Substitutions in a minibinder against a Pseudonocardiaceae 8-oxo-dGTP diphosphatase

The target is 8-oxo-dGTP diphosphatase from Pseudonocardiaceae.

Target sequence: MSEHMVIGAAVIQDGRLLVARRASPPCVAGRWEFPGDEMGPDENEQATVRRVFAVEFNTLLSLWTERVLSDRWIHSWRKVEGESVPATLRLLRCRVENGTTLDLAAGEPRPNRLAYDESRWVPLDELHDVYPWSDEHAYLAEELAALYHYEAQFPHDIG

Starting binder sequence: MSEDAEEKLLRYVAKTANDPDADPDIDDPEFQRLLANVPDPIARSYARSLKRIKERRKEREEEQQ

All structures and outcomes described here are computed by a structural model, and none has been checked by measurement.

Trial 1 makes the substitution N18→R in the binder's first helix, and the modelled interaction gets much weaker. In the starting design, N18 hydrogen-bonds to the target's V55 backbone and to its N112, and rests against its N58. With arginine, the model cannot place the binder reliably, so there are no new contacts to interpret. A long, charged side chain may be too much for a site that holds a short, neutral amide. The starting design remains the parent sequence.

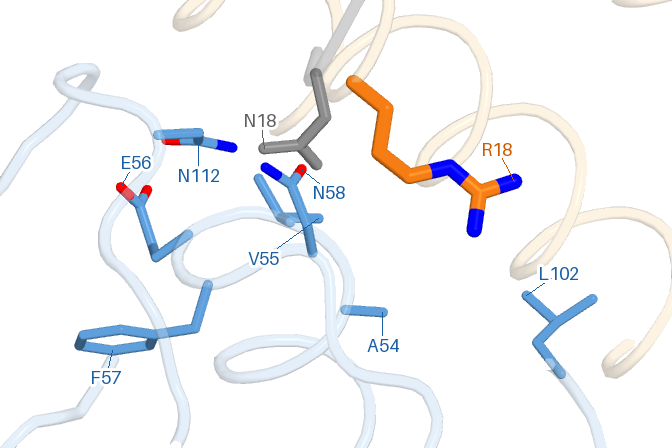
N18→R near target residues V55, N58 and N112, with the old side chain in gray, the new one in orange and the target's residues in blue. Only one of the repeated predictions is pictured each time, with dashes for its possible hydrogen bonds; some don't hold up in repeat predictions, and the text doesn't count them.

Trial 2, E55→D in the binder's third helix, is predicted to be beneficial. The glutamate only grazes the target's V80, and the aspartate, which has the same charge but is one methylene shorter, makes no lasting contact with the target. Elsewhere, binder S45 comes to lie against target R51. Any benefit therefore seems indirect, perhaps a small change in how the helix sits. D55 becomes part of the parent sequence.

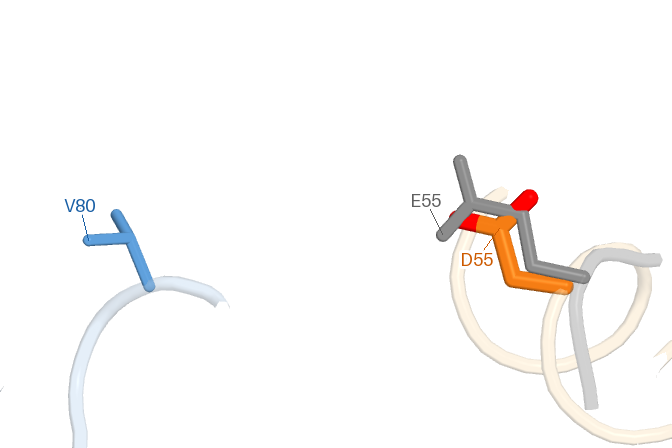
E55→D beside target residue V80.

Trial 3 introduces L10→A in the first helix and ranks higher than the parent sequence. The leucine lies against target R50, A54 and L60, whereas the alanine only brushes A54 and L60. The binder's third helix makes new contacts, however: I42 meets target A47, and S49 hydrogen-bonds to target R51 and touches V55, although binder R56 leaves target S24. A plausible reading is that leucine props the binder away from the target, and that a smaller side chain lets the neighbouring helix settle closer. A10 is carried forward.

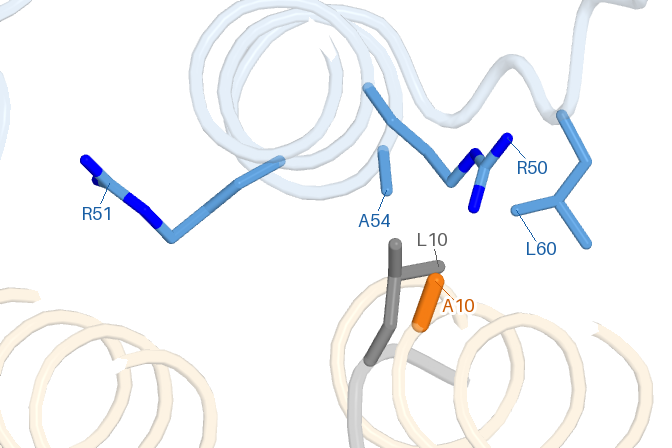
L10→A with target residues R50, R51, A54 and L60.

In trial 4, N18→S comes out ahead in the prediction. In the current parent sequence, the asparagine no longer shows its original hydrogen bonds and simply rests on target N58. Serine keeps that contact with a smaller side chain that is still polar. Farther away, binder R56 returns to target S24 and binder R60 approaches target R113, while binder I53 loses contact with target V55. Together with the arginine result, this suggests that a compact residue suits position 18. The parent sequence now includes S18.

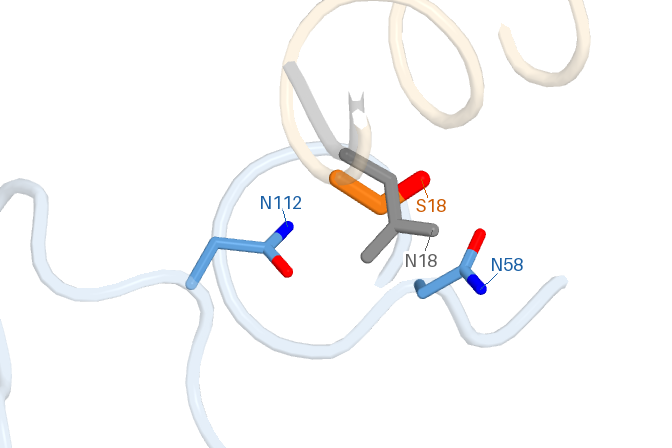
N18→S next to target residues N58 and N112.

Trial 5 tests A14→I, one helical turn before position 18, and the modelled interaction gets weaker. Alanine sits against target A54, and isoleucine extends that contact to N58, T59 and L60. Binder V13 and I53 also reach target V55, while binder R60 moves away from target R113. The added contact does not translate into a better prediction, possibly because the branched side chain crowds a spot where the helix runs close to the target. A14 stays.

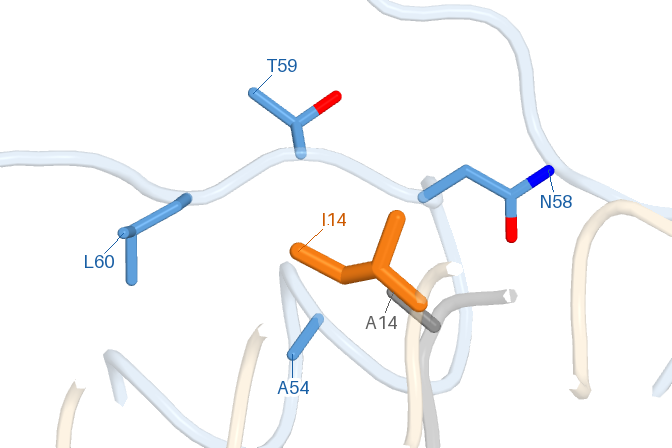
A14→I among target residues A54, N58, T59 and L60.

Trial 6, R52→D in the third helix, is predicted to weaken binding substantially. The arginine forms a salt bridge with target D37 and lies along target K79, despite having the positive charges of K79 and R51 nearby. Aspartate might seem a good partner for those two, but it holds no contact with the target. Binder E6 also loses target R50, and binder I42 loses target A47. The likely cost is the salt bridge, which needs both the reach and the positive charge that this substitution removes. R52 is retained.

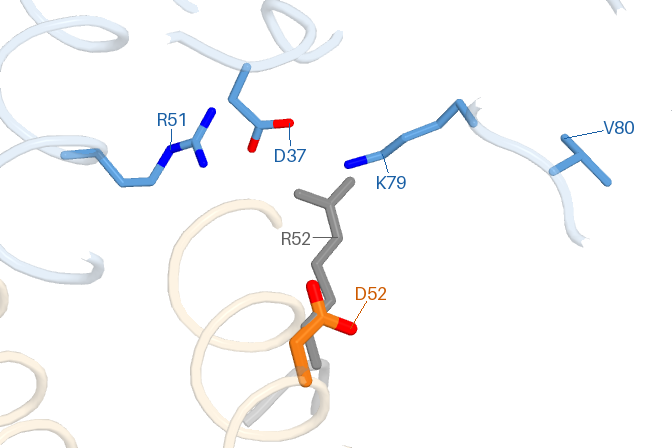
R52→D with target residues D37, R51, K79 and V80.

Trial 7 makes R60→A near the end of the third helix, and the design ranks far lower. The arginine's only noted interaction is its proximity to target R113, a pairing of like charges that would ordinarily look unfavorable. Alanine is out of touch with the target altogether. These contacts do not explain so large a loss, though arginines can stack their flat guanidinium groups against each other despite their charge. The parent sequence keeps R60.

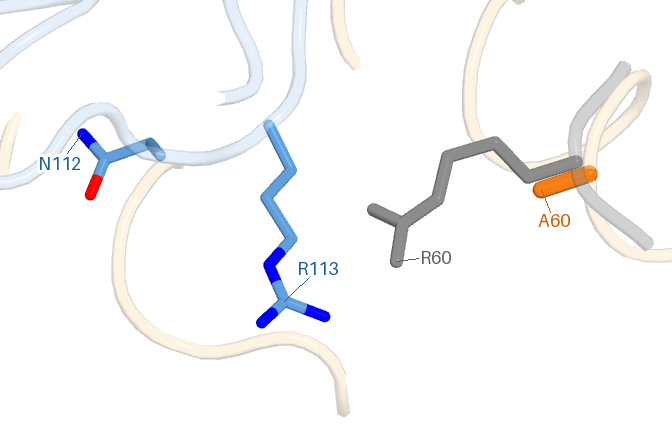
R60→A near target residues N112 and R113.

Trial 8, S45→E in the third helix, is predicted to strengthen binding. The serine hydrogen-bonds to target E43 and touches target R51. Glutamate gives up the hydrogen bond but lies across target G40, E43 and R51, even though this puts its negative charge close to that of E43. Binder R44 now rests on target P41 and hydrogen-bonds to its backbone, and binder A14 gains contact with target N58. The longer side chain probably fits this loop better, and the nearby R51 may offset the repulsion, although no salt bridge is seen. E45 joins the parent sequence.

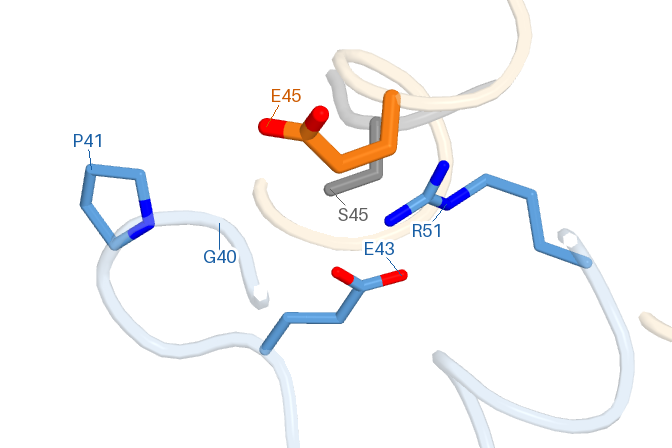
S45→E against target residues G40, P41, E43 and R51.

In trial 9, the binder's P41→G comes out behind in the prediction. This proline, at the start of the third helix, presses against target D42. Glycine makes only glancing contact with the target's P41, D42 and E43, and binder R56 ends up near the like-charged target R113. Removing the ring takes away contact surface and frees the backbone where the helix begins, and either could account for the decline. The proline stays in place.

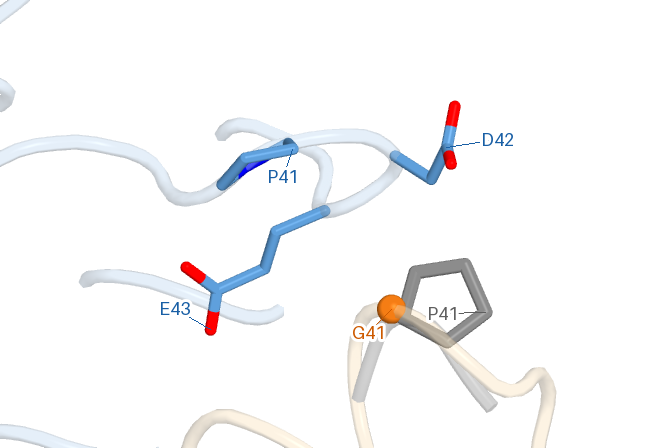
The binder's P41→G facing the target's P41, D42 and E43.

With Y46→F in trial 10, the modelled interaction gets much weaker. Both aromatic rings, at this third-helix position, lie against target R51, and the only contact lost is elsewhere, between binder E6 and target R50. The two side chains differ by a single hydroxyl, which has no evident hydrogen bond to the target. It may matter for the binder's own structure or for the polar surroundings of the ring, but the contacts leave the size of the effect unexplained. Y46 is kept.

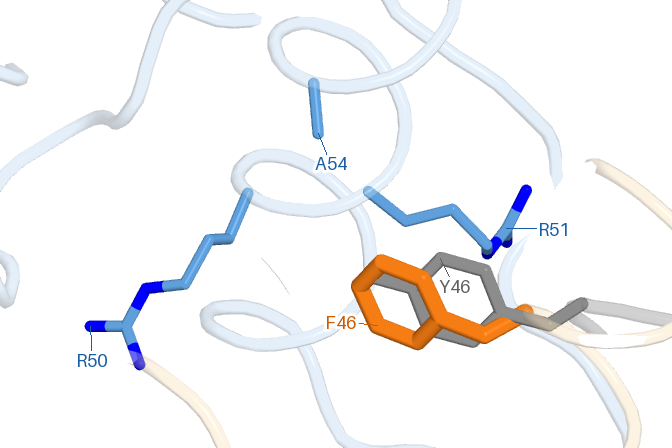
Y46→F beside target residues R50, R51 and A54.

Trial 11 places P39→D in the binder loop leading into the third helix, and is predicted to be strongly deleterious. The proline has no persistent contact with the target, yet the aspartate variant has no dependable bound position. Proline restricts the backbone, so it may hold this loop in a shape that presents the helix to the target. An extra negative charge on the side facing the target's acidic loop is another possible cause. The parent sequence is unchanged.

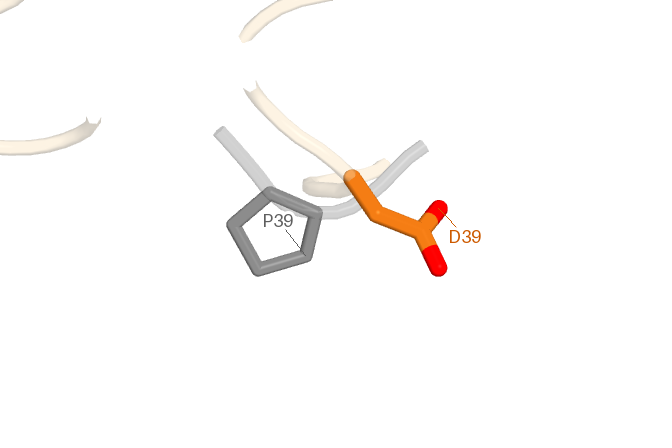
P39→D, with the variant laid onto the earlier design's pose and no target residue close enough to be drawn.

Trial 12, E7→Y in the first helix, ranks well below the parent sequence. Glutamate and tyrosine both touch target L60, so the ring finds no new partner. Meanwhile, binder E6 loses target R50, binder S18 loses target N58, and binder R44 no longer rests on target P41. The bulky ring may disturb the seating of the binder, and it also removes negative charge near target R50, with which E7 forms a salt bridge in the starting design. E7 remains.

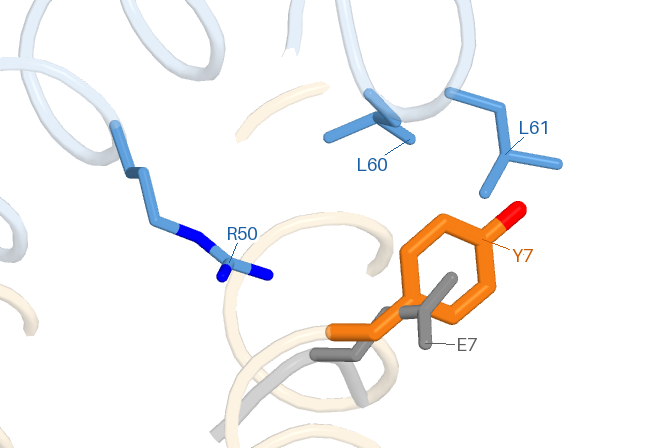
E7→Y with target residues R50, L60 and L61.

Trial 13 reverses a charge with R60→E and falls far behind in the prediction. In this parent sequence, the arginine lies directly against target R113. Glutamate could in principle form a salt bridge there, but it makes no stable contact with the target. Binder R56 also loses its hydrogen bond to the target's L114 backbone, and binder R44 loses its packing on target P41. Since alanine also does poorly, the arginine itself seems to contribute, perhaps by stacking on R113 and steadying this end of the helix. R60 is again retained.

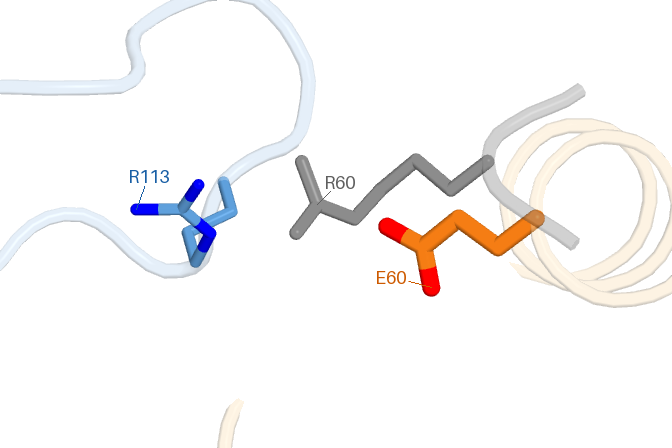
R60→E opposite target residue R113.

Trial 14, A14→Y, is predicted to weaken binding considerably. Alanine sits against target A54 and N58, while tyrosine reaches target E56, F57, N58 and N112, and the binder shifts on the target. In the new position, binder V13 meets target V55 and binder R44 forms a salt bridge with target D42. However, R44 loses its hydrogen bond to the target's P41 backbone, binder S18 leaves target N58, and binder I42 leaves target A47. As with isoleucine, the side chain appears too large for the space, here enough to displace the binder. A14 is kept.

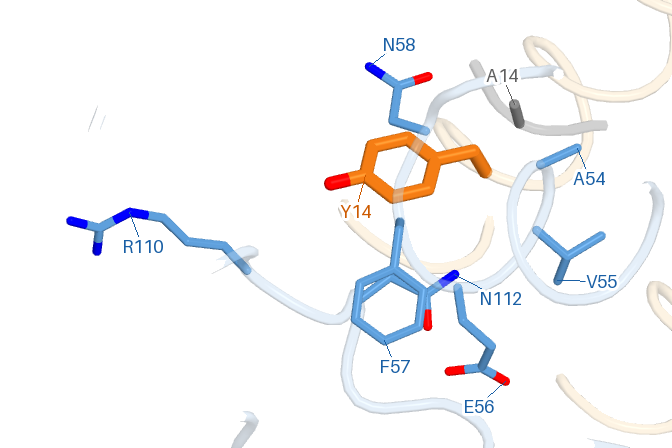
A14→Y with target residues A54, E56, F57, N58 and N112.

Trial 15 makes A14→G, which is predicted to be roughly neutral. Without the methyl group, position 14 only skims target A54, N58 and N112. Target N58 gains a backbone hydrogen bond involving binder K15 and another hydrogen bond from binder S18, while binder R44 loses its packing on target P41. The new polar contacts may compensate for the lost packing and for glycine's lower helix propensity. Across the variants tried here, small size seems to matter more than the methyl contact. With no clear gain, the parent sequence keeps alanine.

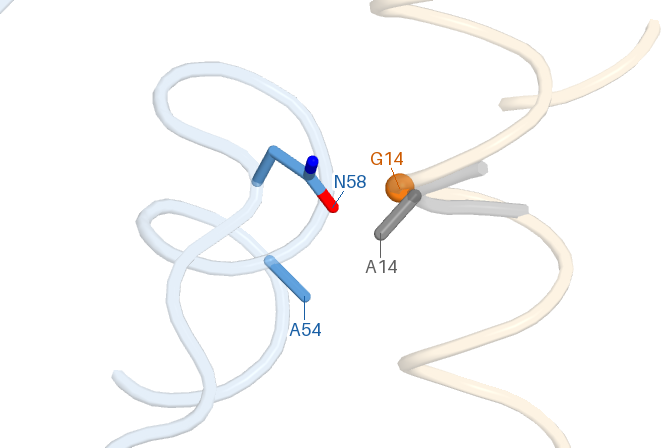
A14→G next to target residues A54 and N58.

In trial 16, A10→F ranks far lower. The alanine now lies against target R50, and with phenylalanine the model finds no trustworthy arrangement of the complex. No new contacts can be read from it, but the result agrees with the earlier gain from replacing leucine: there is probably little room between this part of the first helix and the target. A10 stays in the parent sequence.

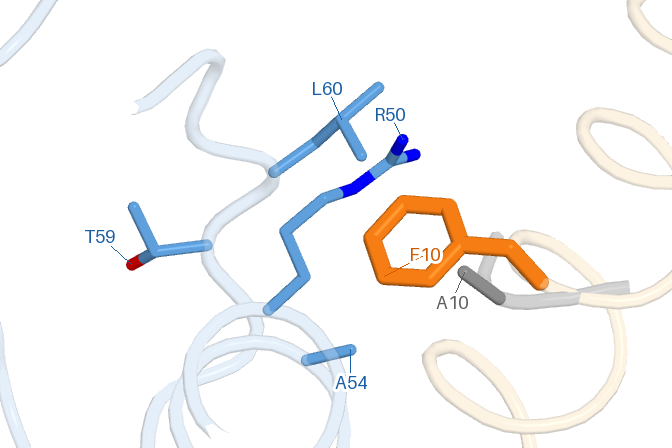
A10→F near target residues R50, A54, T59 and L60.

Trial 17, S18→A, is predicted to be deleterious. Both side chains rest on target N58, so the contacts alone do not account for the difference. The hydroxyl may suit the polar surroundings of target N58 and N112 better than a bare methyl group does. Considering arginine, asparagine, serine and alanine together, position 18 appears to prefer a residue that is both small and polar. S18 is retained.

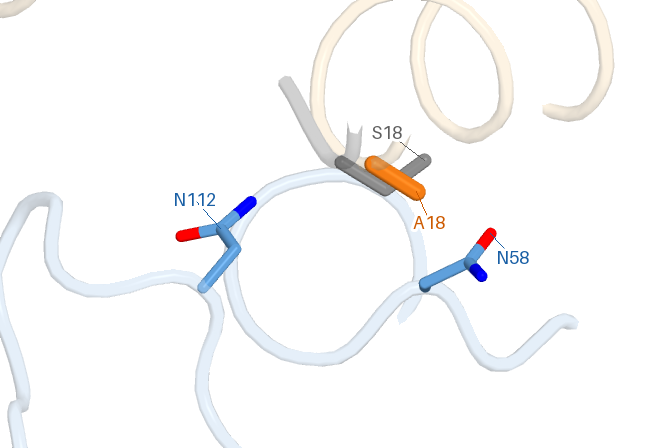
S18→A beside target residues N58 and N112.

The best design overall is the one from trial 8, which carries L10→A + N18→S + S45→E + E55→D. It ranks far higher than the starting design, and its interface is predicted with confidence.

Final binder sequence: MSEDAEEKLARYVAKTASDPDADPDIDDPEFQRLLANVPDPIAREYARSLKRIKDRRKEREEEQQ

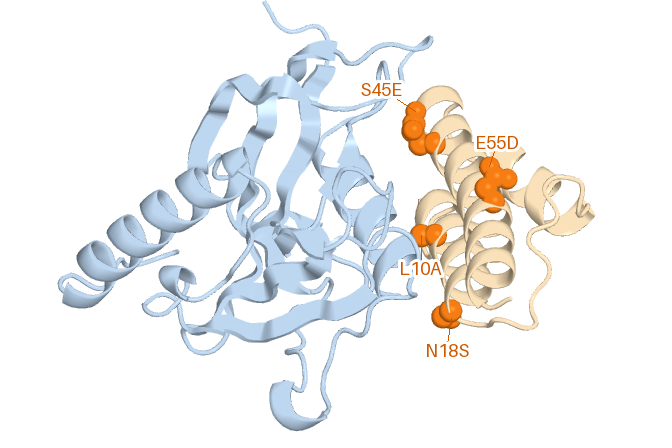
The whole final complex, with the target in pale blue, the binder in pale orange and the side chains that differ from the start as orange spheres.

Against this target, the predictions favor a first helix that approaches closely, with small side chains facing target R50, A54 and N58. That means alanine at binder position 10, alanine or glycine at 14, and a small polar serine at 18. Larger residues at these positions rank lower, even when they touch more of the target. Acidic residues suit the start of this helix: binder D4 and E6 form salt bridges with target R50, and glutamate is preferred over tyrosine at 7, next to target L60.

Along the third helix, the predictions favor proline at binder position 41 and glutamate at 45 against the target's G40 to E43 loop, tyrosine at 46 on target R51, and arginine at 52 to pair with target D37. Arginine is also preferred at 60, against target R113. Binder I42, R44, S49, I53 and R56 complete this face by contacting target A47, P41, V55, L114 and S24, though they are not varied here. Away from direct contact, proline at 39 and aspartate at 55 come out ahead of the alternatives tried. The changes to avoid are adding bulk along the first helix, replacing those prolines or the tyrosine hydroxyl, and removing an arginine merely because a like charge lies nearby.